User: The target is a DUF6993 domain-containing protein from Micrococcaceae.

Target sequence: MATTSAVESTLKTLAAGNPKPDRETLRAALVSAGIPEANVEVSVSRTPTGLEVDAMEAAALAGESCVMGQIRDGGVVVTVLPVLATGKCFVGDSR

Starting minibinder: SNMDMEVIREVAEEFARRNPDLEIYEDDPGIVRIDRDPDEEDPEVTAYIYQYDKNRAIVRKYEYRGGTYEPFKVVSSPEELVRELRRVLQ

Here is the predicted structure of the unmutated complex.
């Protein structure tokens, strides 16, 4: 679907220039690619104990699906999952 | 294929059967869900498992209360799937 292609191309371009983008950089890239800001969620960058996560993730809500994108070691994986029962793509407030 | 949905279901069902605090569902075809602490209105932890390609599966962990968000993991064998399920659900 078009959202999947947009997320994939956006994250691949971003990771090539910035392999460990912060949350606001991830969000801005997806919004700049044309995904409505209300449909973008981004993951937290650290665990509650302060350890840095080993991948950065963002999601684009598209209908009843979440297009999940992950940047890990400069590689990009994009996958599609059903939206959670909460109507969101990540649990909680996507800290 | 080494990680088709039949293999994923077989591994996940056996894992859940061995652990009495877990309950397994597949409300969306092709996406296995395992909840920890099934007696709660909201489970403490949920894992989603599904095929990424013929040789790989994705495991997503969600924690509903006070938990840690973790990036999803890609696993490339039934043994890796068992290890990841143990890590996220136990």

Model: Every structure and every effect on binding described here comes from computation, not from measurement.

User: What does R33E do to the starting binder?

Model: It is predicted to impair binding, and the mutant cannot be placed reliably on the target. Binder Arg33, in strand 2, has no lasting contact with the target, so the contacts don't explain this. The starting design remains the reference.

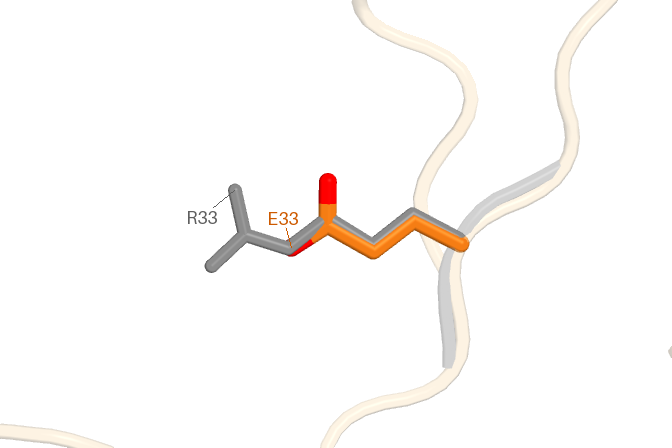
R33E is overlaid on the reference pose, with the old side chain gray, the new one orange, and no target residue (blue in these close-ups) near enough to draw. Throughout, dashed lines are the polar contacts of just the one model drawn; the description keeps to bonds found in a majority of the models.

User: What about R60Q, Y62V, T68E and P71F together?

Model: The modelled interface deteriorates, leaving the binder's position uncertain. In the reference, binder Arg60 and Tyr62 both hydrogen-bond to the backbone of target Cys89, Pro71 rests against target Val53, Ala55 and Glu57, and Thr68 only grazes the target. With so much altered at once, no single mutation can be blamed, and the set is dropped.

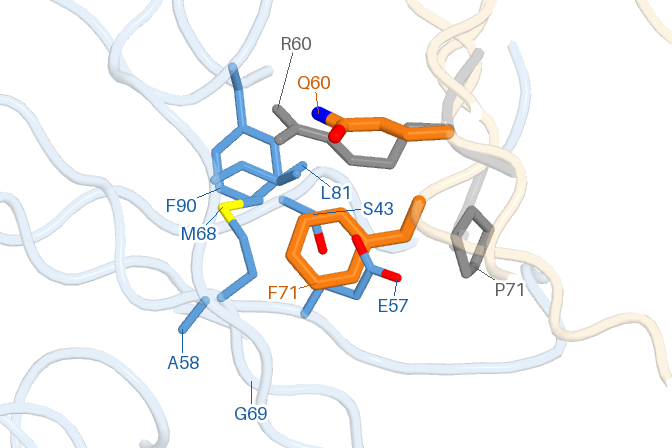
P71F and R60Q are overlaid on the reference pose near target Glu57, Met68, Leu81 and Phe90.

User: And I31F, E41D, Y62V and T68R?

Model: This mutant is a far better predicted binder and becomes the reference. Binder Phe31 meets target Pro82, as isoleucine did. Val62 keeps target Val91 but gives up the tyrosine's contact with Leu84 and its hydrogen bond to Cys89. Neither Asp41 nor Arg68 of the binder engages the target consistently.

The pose also shifts. Binder Tyr50 trades target Thr79, hydrogen bond included, for Pro82; binder Tyr52 picks up Thr79; and binder Arg60 adds a hydrogen bond to the Pro82 backbone. Binder Pro71 loses target Val53. This comparison alone cannot divide the credit among the four mutations.

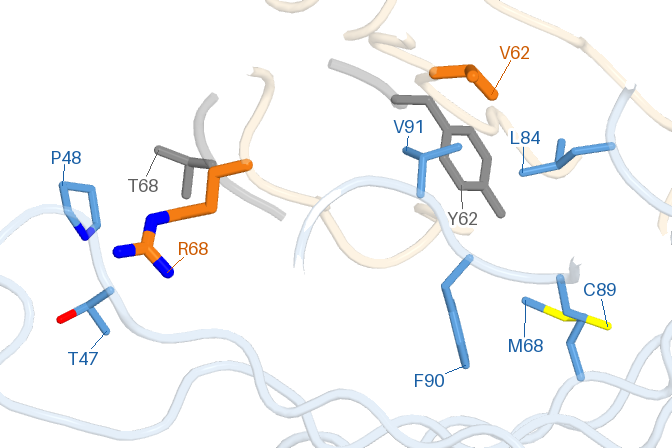
Y62V and T68R are shown with target Thr47, Pro48, Leu84, Cys89 and Val91.

User: What happens with F31I, which restores the original residue?

Model: It is expected to hurt badly. Isoleucine still touches target Pro82, but the pose moves and the newly gained contacts of binder Tyr50, Tyr52 and Arg60 disappear. This isolates Phe31 as an important part of the previous gain, and it stays. Aromatic rings stack well against proline, which may help seat the binder.

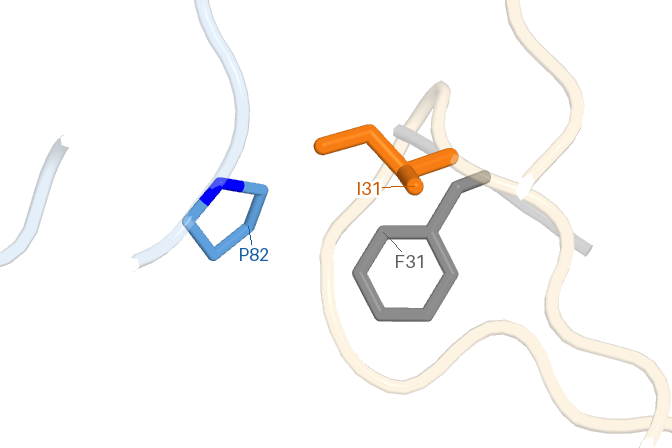
F31I is shown beside target Pro82.

User: How does R60Y fare?

Model: It is predicted to impair binding severely, with no dependable arrangement of the complex. Binder Arg60, in strand 4, lies along target Leu81 and Leu84 and hydrogen-bonds to the backbones of Pro82 and Cys89. A rigid tyrosine with one hydroxyl probably cannot replace a flexible side chain with several donors. Arginine is kept.

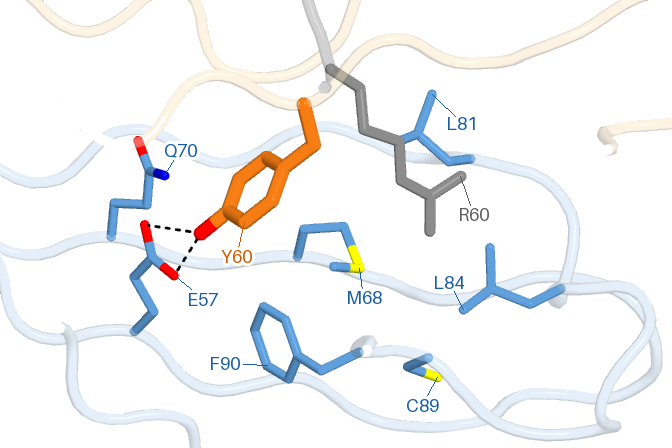
R60Y is shown among target Met68, Leu81, Leu84 and Cys89.

User: What about P71E?

Model: The modelled interface deteriorates sharply, and the docking becomes uncertain. Binder Pro71 sits in a loop against target Ser45, Ala55 and Glu57. Glutamate would bring a negative charge close to Glu57 and remove proline's restraint on the backbone. Either could contribute, and proline stays.

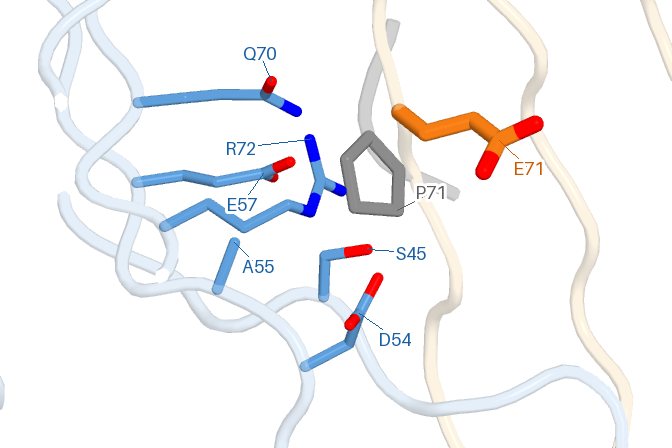
P71E is shown with target Ser45, Asp54, Ala55 and Glu57.

User: And F72M, next along the loop?

Model: That gives a much poorer predicted binder, without a settled position on the target. Binder Phe72 lies against target Glu57, Gln70, Val77 and Thr79, while its backbone hydrogen-bonds to the first two. Methionine is also hydrophobic, but may lack the broad, rigid face this site needs. The reference is unchanged.

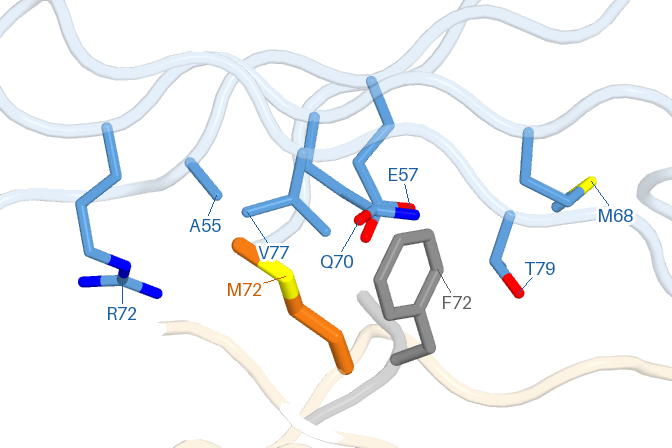
F72M is shown with target Glu57, Gln70, Val77 and Thr79.

User: What is the effect of Y52V?

Model: It is expected to hurt a great deal, and no trustworthy pose emerges. From strand 3, binder Tyr52 covers target Val77 and Thr79. Valine suits a strand but is probably too short to span those residues, so tyrosine is retained.

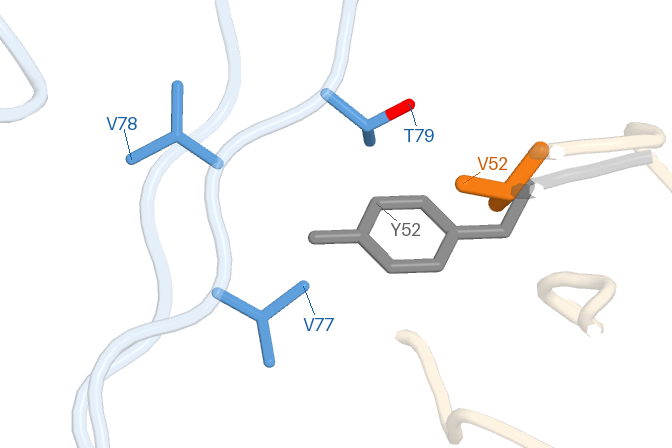
Y52V is overlaid on the reference pose beside target Val77, Val78 and Thr79.

User: What does E13R do?

Model: It is predicted to improve binding and is carried forward. Binder position 13, in helix 1, makes no persistent target contact with either side chain. Elsewhere, binder Val62 gains a contact with target Leu84. The effect appears indirect, and the contacts don't reveal how it arises.

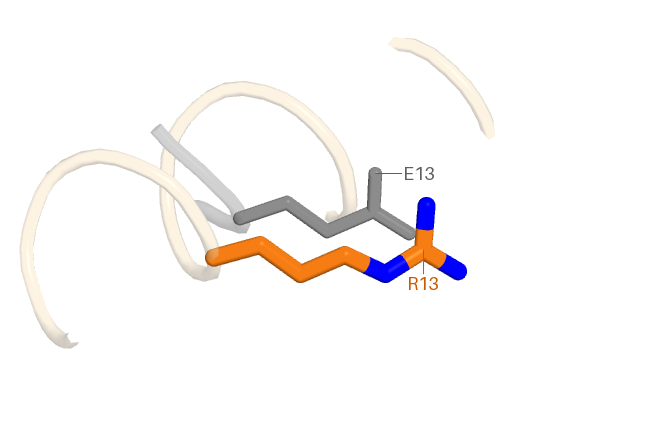
E13R is shown with no target residue close enough to draw.

User: How about F31W, Y48R, Y64Q and Y69H together?

Model: The mutant is a poorer predicted binder, so the reference stands. Binder Trp31 loses the contact with target Pro82. Arg48 only brushes target Leu84, where tyrosine made firm contact, and Gln64 gives up target Thr86 and Val91. His69 keeps target Ser43, Phe90 and the hydrogen bond to Glu57, but no longer lies against that glutamate. Binder Val62 also loses target Val91. Reduced nonpolar contact is a plausible cause, though the individual effects cannot be separated.

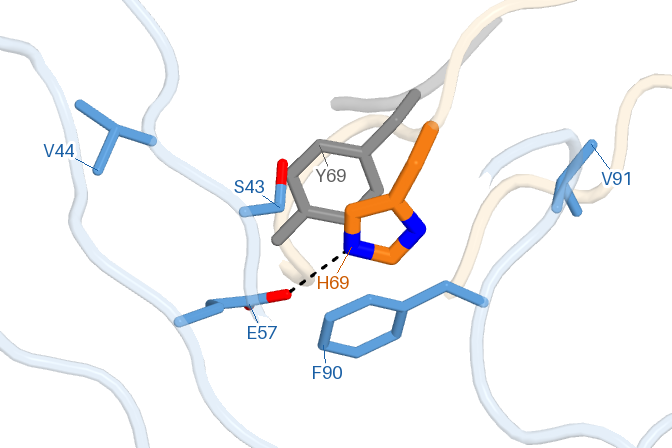
Y69H is shown with target Ser43, Glu57, Phe90 and Val91.

User: And Y50I, Y52W, R60L and E63W?

Model: The modelled interface deteriorates greatly, with no clear placement for the binder. In the reference, binder Tyr50 covers target Leu81 and Pro82, Tyr52 covers target Val77 and Thr79, and Glu63 scarcely reaches target Val91. Leucine's side chain cannot make the hydrogen bonds of binder Arg60, which may matter, but any of the four could contribute. None is kept.

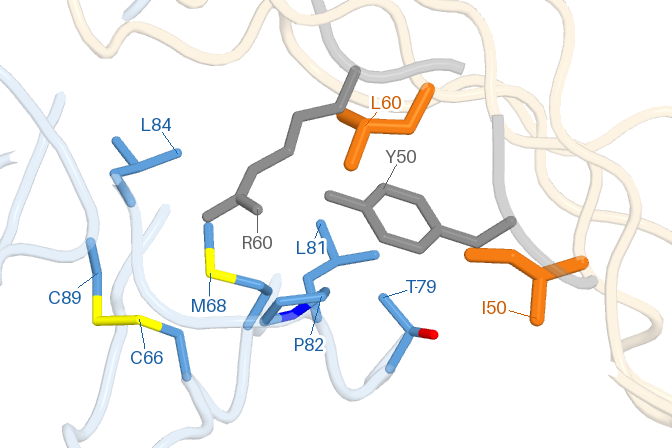
R60L and Y50I are shown near target Thr79, Leu81, Pro82, Leu84 and Cys89.

User: What does F31I do now that the binder carries Arg13?

Model: Again it is predicted to impair binding strongly. Isoleucine still reaches target Pro82, and this time the only contact lost is between binder Tyr64 and target Thr86. That says little about the size of the drop, but both backgrounds favor keeping Phe31.

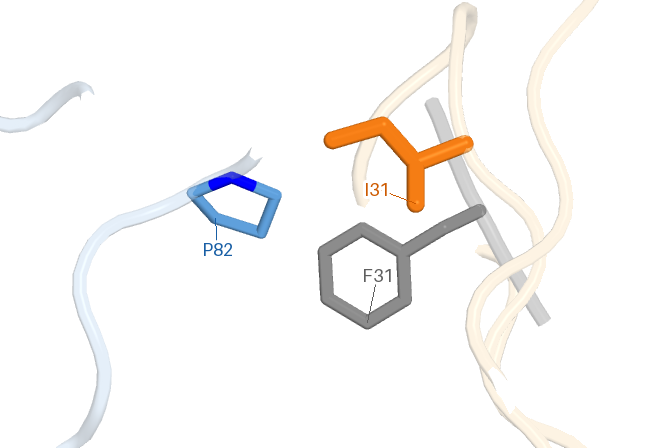
F31I is shown next to target Pro82.

User: What about I58V?

Model: It makes a far poorer predicted binder. Binder Ile58, in strand 4, presses against target Thr79, whereas valine, one carbon smaller, hardly reaches it. The fit here seems to depend on that extra length, so isoleucine stays.

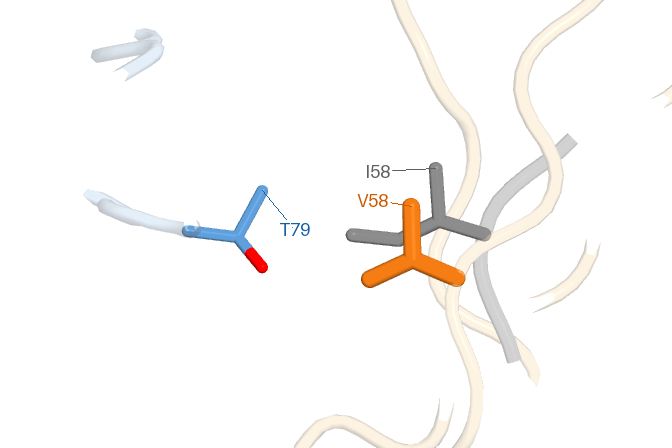
I58V is shown beside target Thr79.

User: How does F72L compare with the reference?

Model: It is expected to hurt considerably, and the binder's placement becomes unreliable. In this reference, binder Phe72 has the same four neighbors as before, and its backbone also hydrogen-bonds to target Arg72. As with methionine, hydrophobicity alone seems insufficient. The ring may position the loop for those backbone bonds, and it is retained.

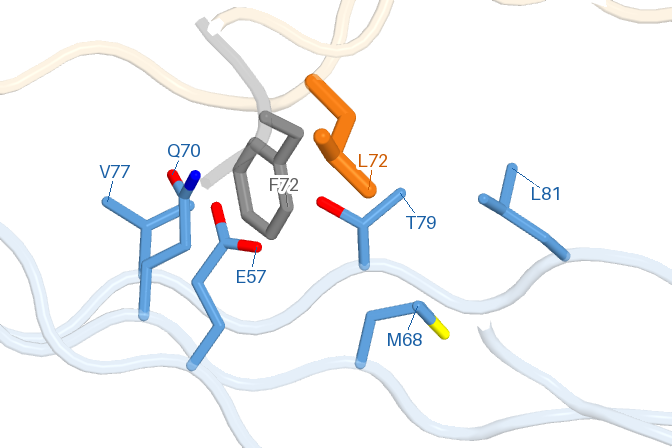
F72L is shown among target Glu57, Met68, Gln70, Val77 and Thr79.

User: And V74L?

Model: The modelled interface improves, and this mutant becomes the reference. Binder Val74, in strand 6, has no regular contact with the target, but leucine reaches target Val77. Binder Tyr69 also gains target Val91. The longer side chain probably extends the nonpolar cover that binder Tyr52 and Phe72 already give Val77.

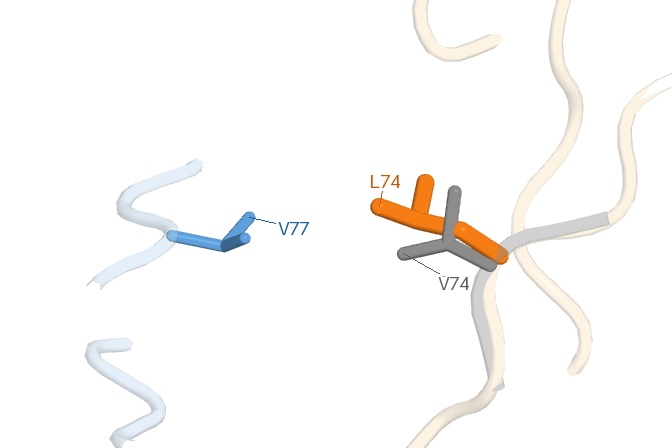
V74L is shown beside target Val77.

User: What happens with R68V?

Model: Predicted binding is essentially unchanged. Binder Arg68, in strand 5, now rests against target Pro48, and valine does the same. The contact apparently needs neither the charge nor the length of arginine. The reference keeps Arg68.

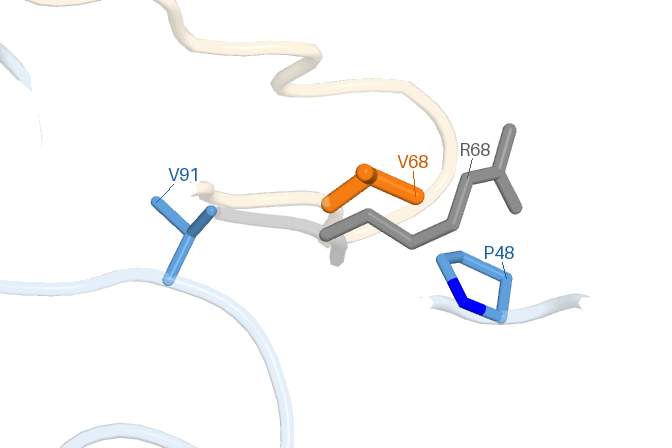
R68V is shown with target Pro48 and Val91.

User: What about P71F on its own?

Model: It is predicted to impair binding heavily, leaving no well-defined complex. Binder Pro71 fits against target Val53, Ala55 and Glu57. Since both glutamate and phenylalanine fare poorly here, charge cannot be the whole explanation. Proline's compact shape or its hold on the loop probably matters, and it stays.

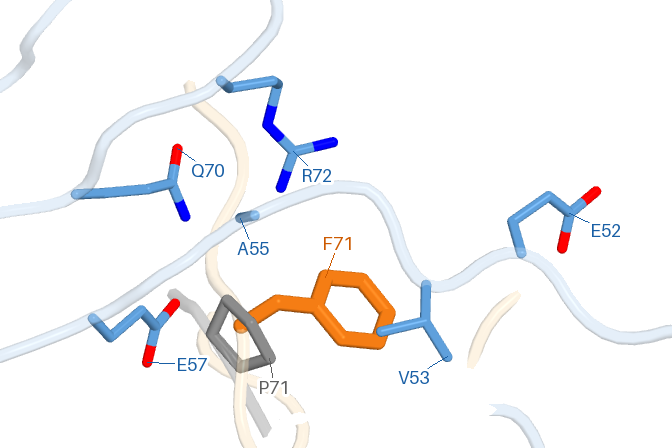
P71F is shown with target Val53, Ala55, Glu57 and Gln70.

User: And F72Q?

Model: This is a much poorer predicted binder, whose position on the target is unresolved. Glutamine could in principle form the same backbone hydrogen bonds as binder Phe72, but offers little nonpolar surface to target Val77 and Thr79. Together with methionine and leucine, it suggests that the site needs the ring's size and shape. Phenylalanine stays.

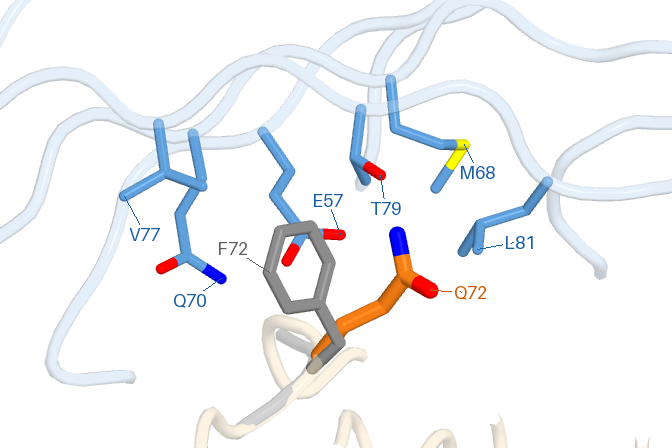
F72Q is overlaid on the reference pose near target Glu57, Gln70, Val77 and Thr79.

User: Which design comes out best overall?

Model: The V74L mutant, which carries E13R, I31F, E41D, Y62V, T68R and V74L. It is a far better predicted binder than the starting design, and its interface is modelled with confidence.

Final sequence: SNMDMEVIREVAREFARRNPDLEIYEDDPGFVRIDRDPDEDDPEVTAYIYQYDKNRAIVRKVEYRGGRYEPFKLVSSPEELVRELRRVLQ

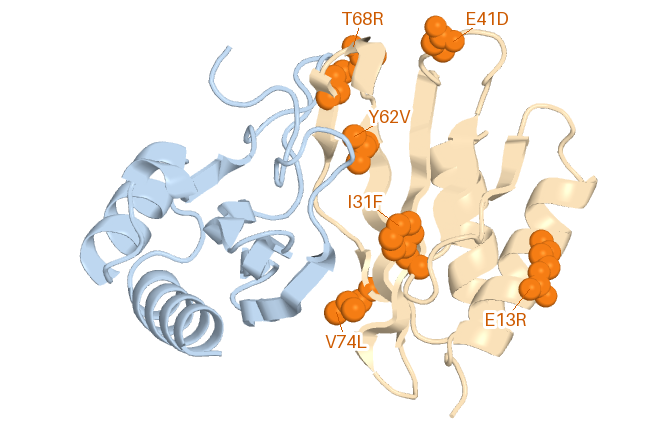
The final complex shows the target in pale blue, the binder in pale orange, and side chains that differ from the start as orange spheres.

User: What does this target want from a binder?

Model: The predictions favor closely fitted aromatic and aliphatic side chains along the target strand from Val77 to Pro82. On the binder, that means Phe31 and Tyr50 at target Pro82, Tyr52 across target Val77 and Thr79, Ile58 at target Thr79, and Leu74 reaching target Val77. They also favor binder Arg60 for its hydrogen bonds to the target backbone, and the Pro71 and Phe72 pair beside target Glu57.

Binder Tyr48, Val62, Tyr64 and Tyr69 cover the target loop around Leu84 and Val91. Nonpolar surface looks useful there, although those positions, like Tyr50, are only changed in groups. Binder position 68 accepts arginine or valine, and Arg13 is preferred to glutamate for reasons the contacts leave open.

The predictions argue against smaller side chains at binder positions 31, 52 and 58, tyrosine at 60, glutamate or phenylalanine at 71, and losing the ring at 72. They also disfavor glutamate at binder position 33, so even a residue outside the interface may not be free to change.